# Side-chain requirements of a minibinder against endoribonuclease YbeY

The target was endoribonuclease YbeY from Acidobacteriota.

Target sequence: MSRNVVEVINRQRRRSMDCAYWRRFAERALDAIGLEGAVATVVFVSDRTIKRLNRQFRGRDAATDVLSFPMAEDPVDRRPEEPLGDVVVSVERAAEQAAEHGLSFEREVAQLILHGLLHLCGYDHETDDGEMNRLELRLRRRLRV

Starting binder sequence: MKFKLLKKQGRIFVVRVTDDDGNSIDVPALRYSSGKVNLQVILLIRYDDLDLPKELKEFVKNA

Modelled complex:
Amino acid sequence: MSRNVVEVINRQRRRSMDCAYWRRFAERALDAIGLEGAVATVVFVSDRTIKRLNRQFRGRDAATDVLSFPMAEDPVDRRPEEPLGDVVVSVERAAEQAAEHGLSFEREVAQLILHGLLHLCGYDHETDDGEMNRLELRLRRRLRV
Amino acid sequence: MKFKLLKKQGRIFVVRVTDDDGNSIDVPALRYSSGKVNLQVILLIRYDDLDLPKELKEFVKNA
Repeated sequence: MSRNVVEVINRQRRRSMDCAYWRRFAERALDAIGLEGAVATVVFVSDRTIKRLNRQFRGRDAATDVLSFPMAEDPVDRRPEEPLGDVVVSVERAAEQAAEHGLSFEREVAQLILHGLLHLCGYDHETDDGEMNRLELRLRRRLRV
Repeated sequence: MKFKLLKKQGRIFVVRVTDDDGNSIDVPALRYSSGKVNLQVILLIRYDDLDLPKELKEFVKNA
């Protein structure tokens, strides 16, 4: 049985993050998506850091809660055994959005991680016919987030 | 910074990057047949060193 493996890294100090908990959640999320043997990284950062990354790599000076950096640049060459890439989550933005959405902080972070992992897998809600949104809602029910 | 090749399997590479304080991270990379190298972005988050990604890509190209 090929396990999915996620490394979780905390690069901010404004809120304590249980990296082992989030590693297990992210690995369960990859299982639910249907991957085997996938490798990914989730990084918790400040709002300042994610805004800098968004500007540097996306050319956008917009607030964002999560960024995904797929490892493979060529979609026809994507292989299951290769690292998926990085998901970067702003902890401060997640806390603000949790309050706005009426969710716990933990549930909001879980939803952002799931969203970011789906993007690493090649889903893109801006160019599909709602396929990613429907899948995401189904997975949230399965993961109870 | 020191680079140590940990894994080379097909086009997948893993490099241990160790700073002067002895802290390290393991960075996966893909090397395409064209010679292009794509790194995980983790280096940009941890280090504020614009030359580090270029140096690491060159290391993988020549590994």

All structures and binding effects described here were computed, and would need to be confirmed by experiment.

## The binder's first helix and fourth strand

I42R gave no appreciable change in predicted binding. In the first helix of the starting design, which served as the initial template, Ile42 lay against the target's Ile9. Arginine exchanged this nonpolar contact for a salt bridge with target Glu7 and a hydrogen bond to target Thr41, while binder Gln40 lost its own bond to that threonine. The gains and losses may have cancelled, and the mutation was not kept.

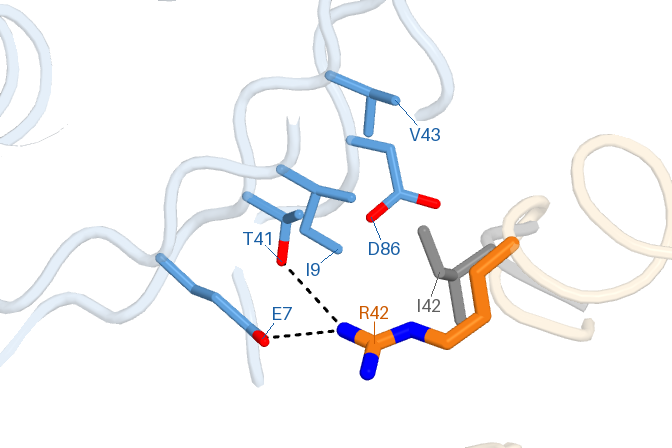
The I42R site, with the old side chain in gray, the new one in orange, and target residues Glu7, Ile9, Thr41, Val43 and Asp86 in blue. In every panel, a dashed line is a polar contact in that particular model; some don't hold up in repeat predictions, and the text doesn't count them.

Variant K36N, assessed against the target, showed about the same computed affinity. Lys36, on the binder's fourth strand, had formed a salt bridge with target Glu73, which the shorter, neutral asparagine hardly reached. That ion pair therefore seemed to contribute little, and the template was left as it was.

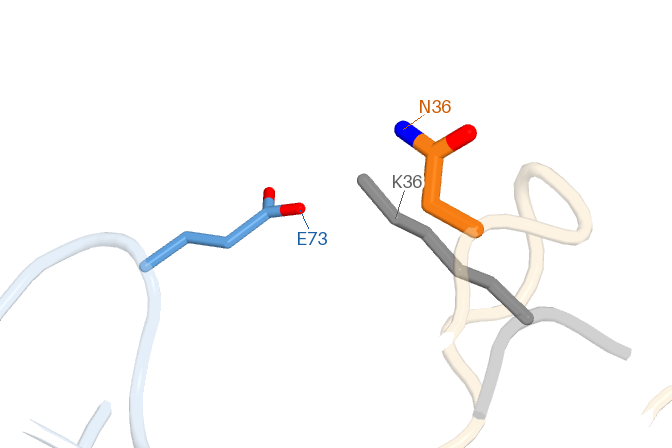
K36N beside target Glu73.

When V41K was introduced, binding was predicted to stay about the same. Val41 of the binder's helix had rested against target Phe57, Phe69 and Asp86, with a backbone hydrogen bond to the aspartate. Lysine kept only the contact with Phe57, and the contacts did not explain why this cost so little. Valine was retained.

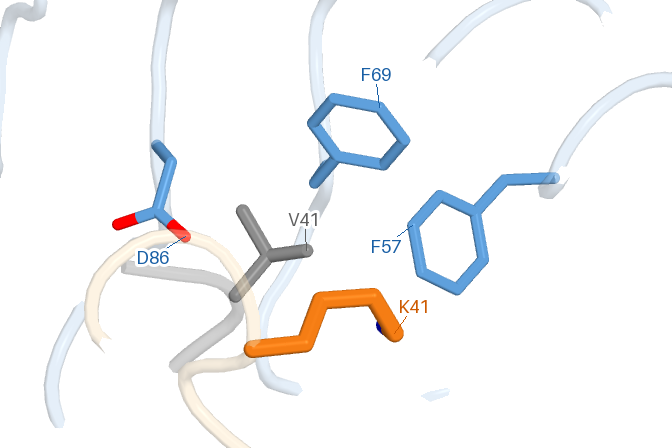
V41K with target Phe57, Phe69 and Asp86.

## The binder's Arg11 loop and third strand

In summary, R11N was a large predicted setback. The binder's Arg11 had reached from a loop to form a salt bridge with target Glu82 and a hydrogen bond to the backbone of target Asp77, while lying against target Arg79 despite their like charges. With asparagine, the binder could not be placed reliably, suggesting that a short, neutral side chain could not replace this anchor.

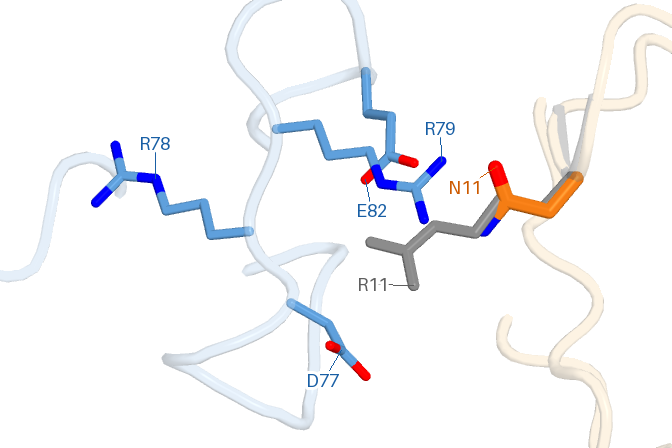
R11N overlaid on the template's pose, with target Asp77, Arg78, Arg79 and Glu82.

The A29S mutation severely compromised predicted affinity. Ala29, on the binder's third strand, only grazed target Met71, and the serine variant yielded no dependable model of the complex. So slight a contact did not account for the loss, although an effect on the binder's own fold was possible.

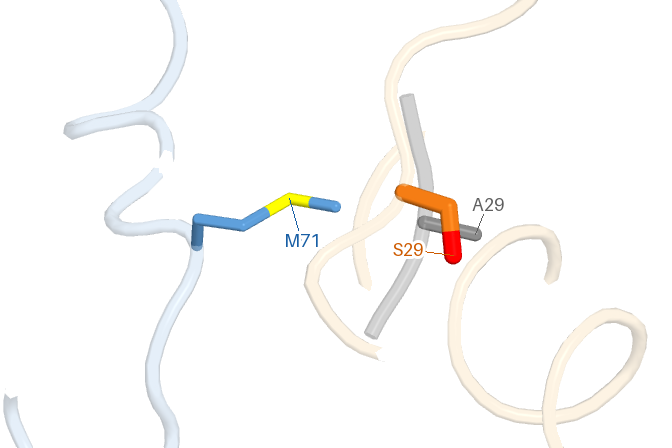
A29S superimposed on the template's pose near target Met71.

R11S produced a far worse binder in the predictions, with no trustworthy binding geometry. Serine can form hydrogen bonds, but it lacks the charge and reach with which the binder's arginine had linked target Asp77 and Glu82. The starting design remained the template.

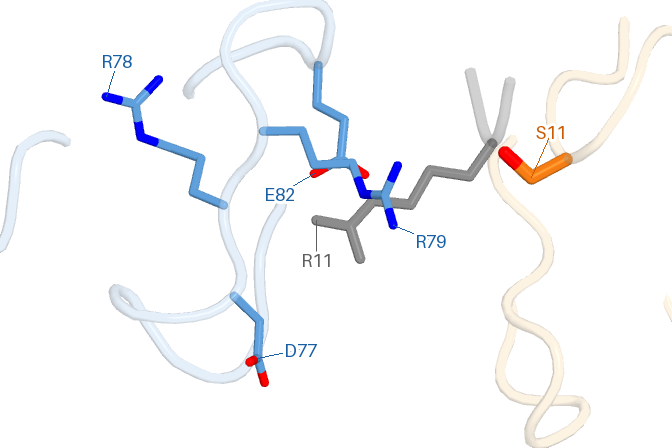
R11S with target Asp77, Arg78, Arg79 and Glu82.

## The helical face and the binder's loops

Variant R46Y showed a large gain in computed affinity for the target. Arg46 of the binder's helix had placed a positive charge close to the target's own Arg11. Tyrosine instead settled against that residue, and binder Asp48 gained contact with target Arg52. The benefit plausibly came from replacing a repulsion with an aromatic ring, a favorable partner for a guanidinium group. This variant became the template.

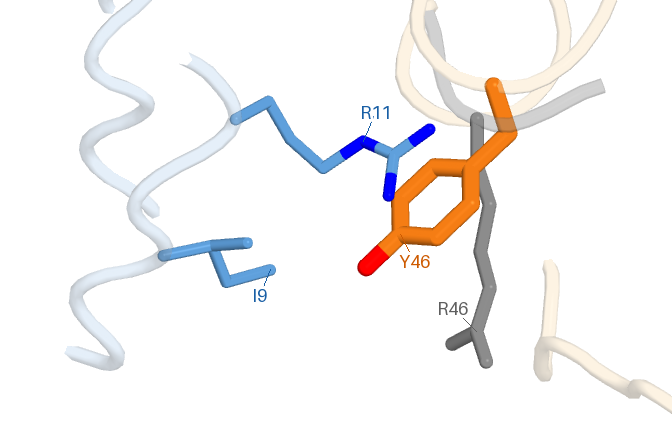
R46Y beside target Ile9 and Arg11.

With R11K introduced into the new template, binding was expected to weaken sharply. Lysine preserved the binder loop's salt bridge with target Glu82, but lost the hydrogen bond to the target's Asp77 backbone and the packing against its Arg79 and Glu82. Positive charge alone thus appeared insufficient, perhaps because only arginine's broad, branched tip could engage these partners together.

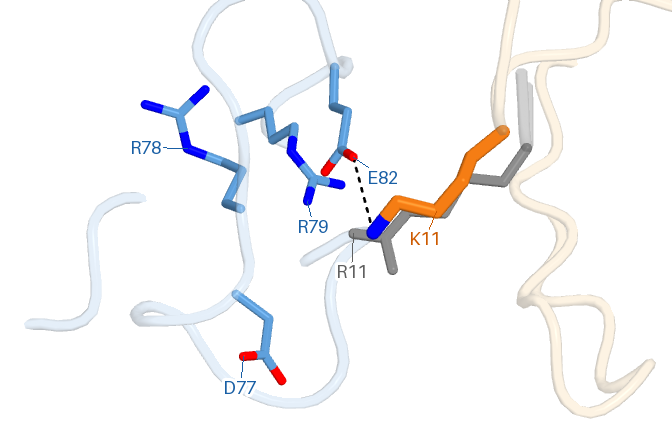
R11K with target Asp77, Arg78, Arg79 and Glu82.

Overall, L44A was a predicted improvement. At this position in the binder's helix, alanine kept both the contact with target Phe57 and the backbone hydrogen bond to target Arg52. Elsewhere, binder Leu50 came to rest against target Gln56. The smaller side chain may have let the helix seat more comfortably, though its own contacts gave no clear reason. L44A joined R46Y in the template.

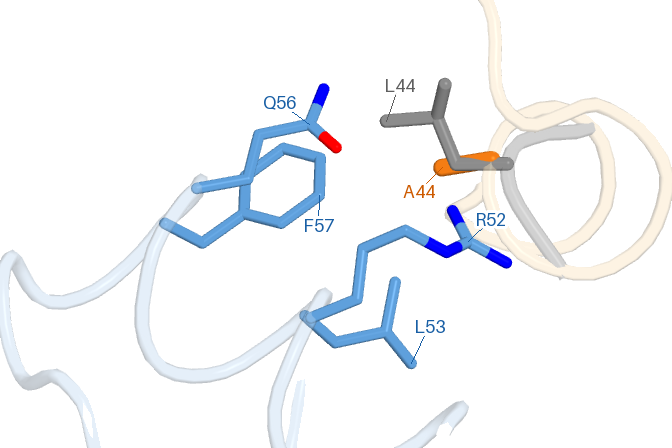
L44A among target Arg52, Leu53, Gln56 and Phe57.

The V41Y mutation greatly reduced modelled affinity. Tyrosine in the binder's helix still touched target Phe57 but gave up valine's interactions with target Phe69 and Asp86. The binder also shifted, separating its Ala44 from target Arg52 and Phe57, and its Leu30 from target Ala72. Since lysine had shed the same local contacts without penalty in the starting design, displacement by the rigid ring was the likelier cause.

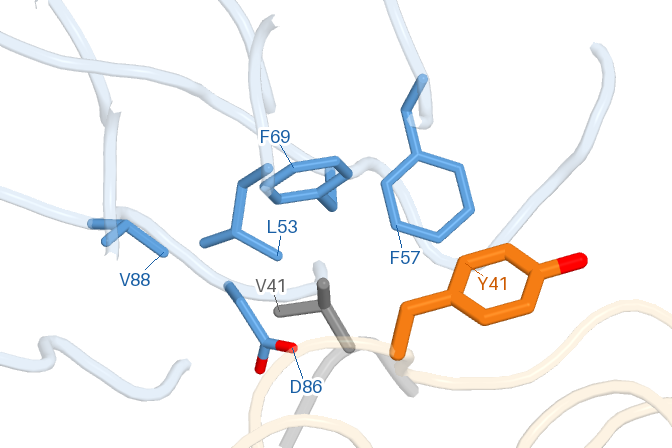
V41Y with target Leu53, Phe57, Phe69, Asp86 and Val88.

R11Y gave a much poorer predicted binder. From the binder's loop, tyrosine touched and hydrogen-bonded to target Glu82, but could not reproduce the salt bridges that arginine made with target Asp77 and Glu82 in this template. The bond to the Asp77 backbone also disappeared, as did that between binder Tyr32 and the backbone of target Glu73. New packing elsewhere evidently did not compensate.

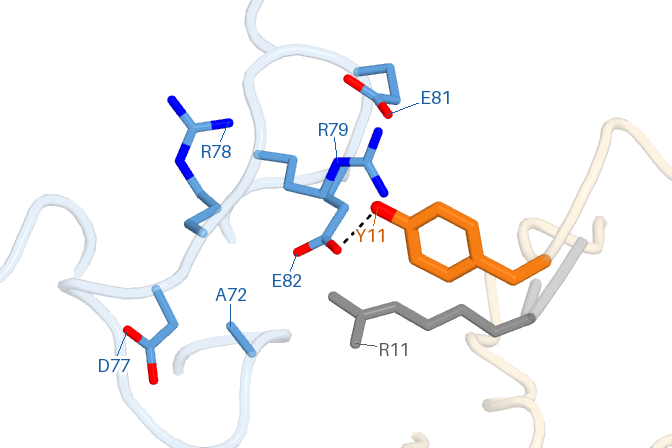
R11Y with target Ala72, Asp77, Arg78, Arg79, Glu81 and Glu82.

Variant Y47F, evaluated against the target, showed a large loss in computed affinity. Tyr47, in the loop after the binder's first helix, had only brushed target Arg52, and phenylalanine made no consistent contact. Other interactions rearranged, including loss of the backbone hydrogen bond from binder Ala44 to target Arg52. The hydroxyl may have supported the binder's conformation, but its direct contacts did not explain the result.

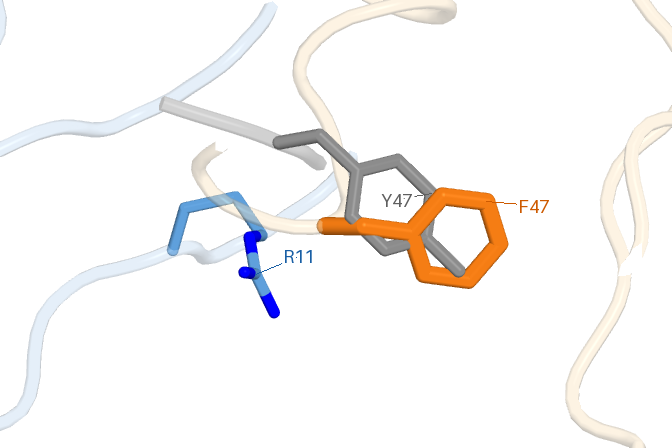
Y47F near target Arg11, with the template laid onto the variant's pose.

When R11F was introduced, predicted binding weakened greatly, and no reliable arrangement of the complex emerged. Phenylalanine offered the binder's loop neither a charge nor a side-chain hydrogen-bond donor, and so presumably could not hold target Asp77 and Glu82 as arginine had. The template remained L44A/R46Y.

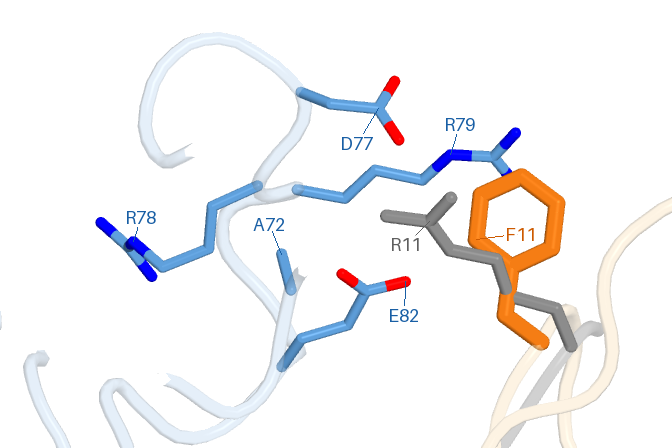
R11F overlaid on the template's pose, with target Ala72, Asp77, Arg78, Arg79 and Glu82.

## The target's Asp77–Asp86 segment and Arg52 helix

On balance, P28M was an improvement in modelled binding. Pro28, on the binder's third strand, had made only marginal contact with target Met71, whereas methionine lay against target Pro83. A flexible, nonpolar side chain suits a proline ring, and removing proline from the binder may also have favored its strand. Although binder Leu50 lost contact with target Gln56, the mutation was carried forward, making the template P28M/L44A/R46Y.

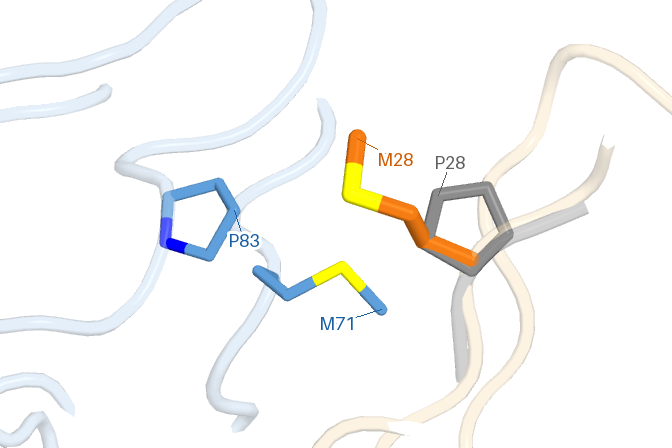
P28M with target Met71 and Pro83.

The Q40S mutation left predicted affinity essentially intact. Gln40, in the loop leading into the binder's helix, had both touched and hydrogen-bonded to target Asp86. Serine kept a hydrogen bond without the packing, and binder Tyr32 gained contact with target Glu73. A small polar residue seemed sufficient, but it offered no advantage and was not adopted.

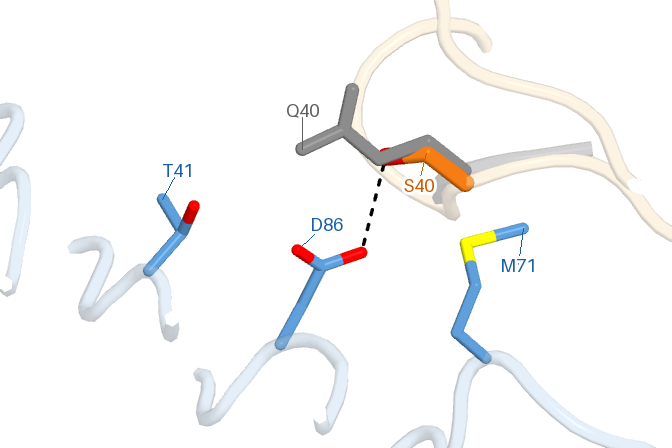
Q40S with target Thr41, Met71 and Asp86.

D48H made no clear difference to computed binding. Asp48, in the loop after the binder's helix, had formed a salt bridge with target Arg52; histidine stayed against that arginine and made a hydrogen bond instead. Binder Ile45 lost its backbone bond to Arg52, while binder Asn38 gained a bond to the backbone of target Pro70. The exchange appeared roughly even, and aspartate stayed in the template.

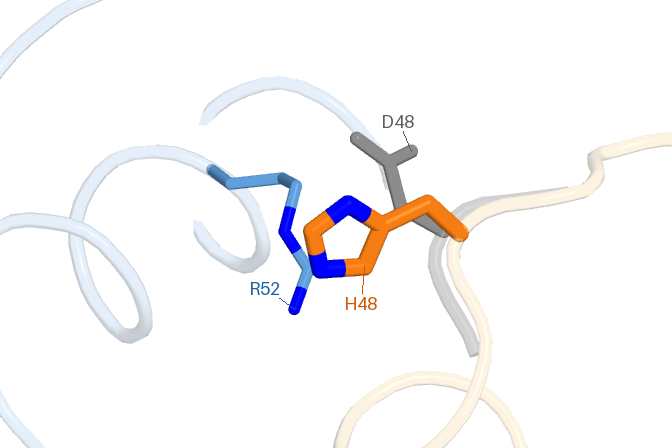
D48H beside target Arg52.

Variant Q40W showed a steep loss in predicted affinity, and its position on the target was left uncertain. Glutamine and serine had each hydrogen-bonded to target Asp86 from this binder loop position. The much larger indole ring probably could not be accommodated in the same space.

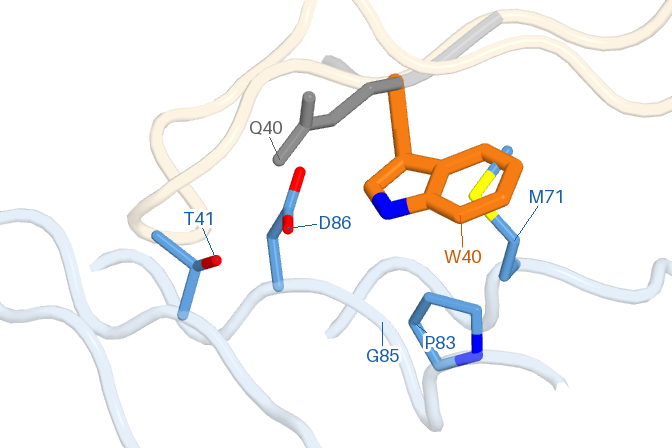
Q40W superimposed on the template's pose, with target Thr41, Met71, Pro83, Gly85 and Asp86.

With R11W in the binder's loop, binding was predicted to become far weaker. Tryptophan lay against target Arg79, Glu81 and Glu82 and hydrogen-bonded to Glu82, but arginine's salt bridges and its bond to the backbone of target Asp77 were gone. Binder Leu30 and Tyr32 also lost interactions with target Ala72 and Glu73, respectively. Broad surface contact was apparently no substitute for the polar network.

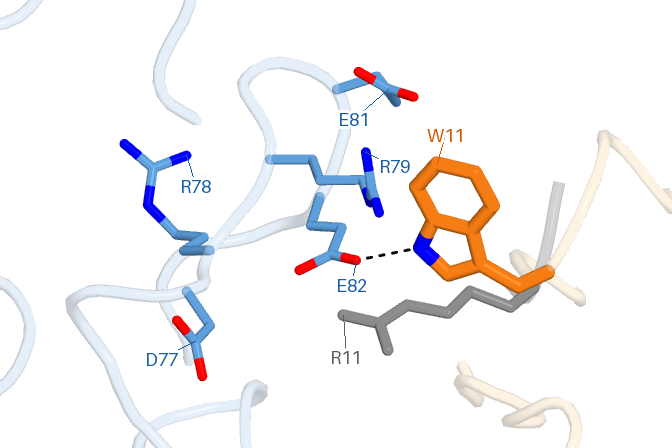
R11W with target Asp77, Arg78, Arg79, Glu81 and Glu82.

V41R amounted to a setback in modelled binding. Arginine in the binder's helix retained the contacts with target Phe57 and Phe69 and the backbone hydrogen bond to target Asp86, losing only the packing against that aspartate. Its bulky, charged tip may have fitted this largely nonpolar site poorly, although the earlier tolerance of lysine argued against charge alone as the cause. Valine was kept.

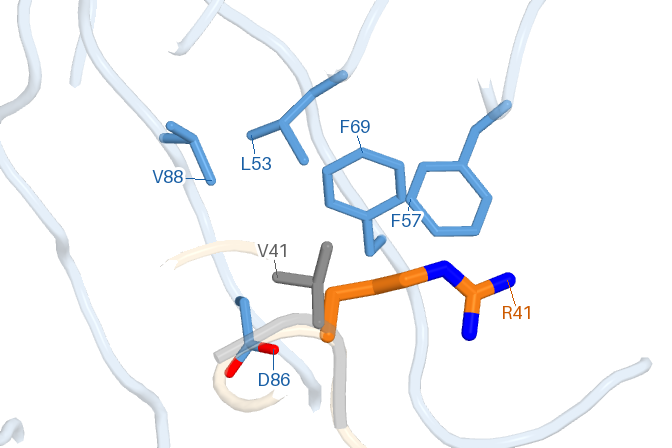
V41R with target Leu53, Phe57, Phe69, Asp86 and Val88.

## The interface as a whole

The best design was P28M/L44A/R46Y, which was predicted to bind far better than the starting design and had a confidently modelled interface.

Final binder sequence: MKFKLLKKQGRIFVVRVTDDDGNSIDVMALRYSSGKVNLQVILAIYYDDLDLPKELKEFVKNA

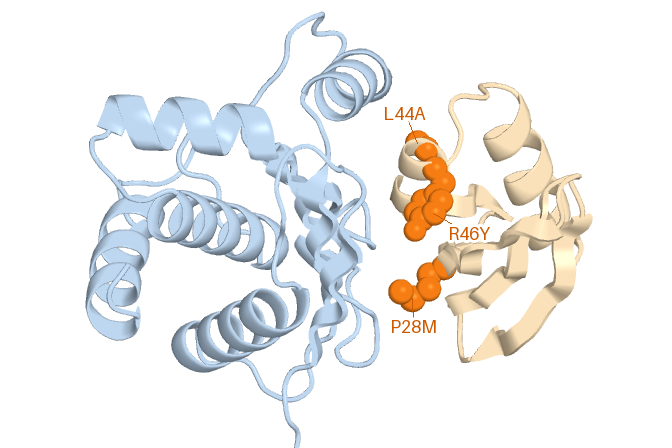
The final complex, with the target in pale blue, the binder in pale orange, and the P28M/L44A/R46Y side chains as orange spheres.

The predictions favored a binder that held the target's Met71–Pro83 stretch with a loop and strands. Binder position 11 called for arginine, which linked target Asp77 and Glu82 and could not be replaced by lysine or by any small polar or aromatic residue tried. Methionine was preferred to proline at binder position 28, opposite target Pro83. Binder Ile12, Leu30, Tyr32 and Asn38 added packing and hydrogen bonds along this stretch, but were not varied.

On the binder's helix, the predictions favored compact nonpolar residues against target Phe57, namely valine at position 41 and alanine at 44, together with tyrosine at 46 against the target's Arg11. Binder Ile45 packed extensively here, though its importance was untested. There was more latitude at binder positions 36, 42 and 48, and position 40 accepted either glutamine or serine as a hydrogen-bond partner for target Asp86.

The features to avoid in the binder, according to the predictions, were arginine at position 46 facing a like charge, tryptophan at 40, and tyrosine or arginine at 41. The models also favored preserving binder Ala29 and Tyr47, where adding or removing a hydroxyl was very costly even though neither residue made much contact with the target.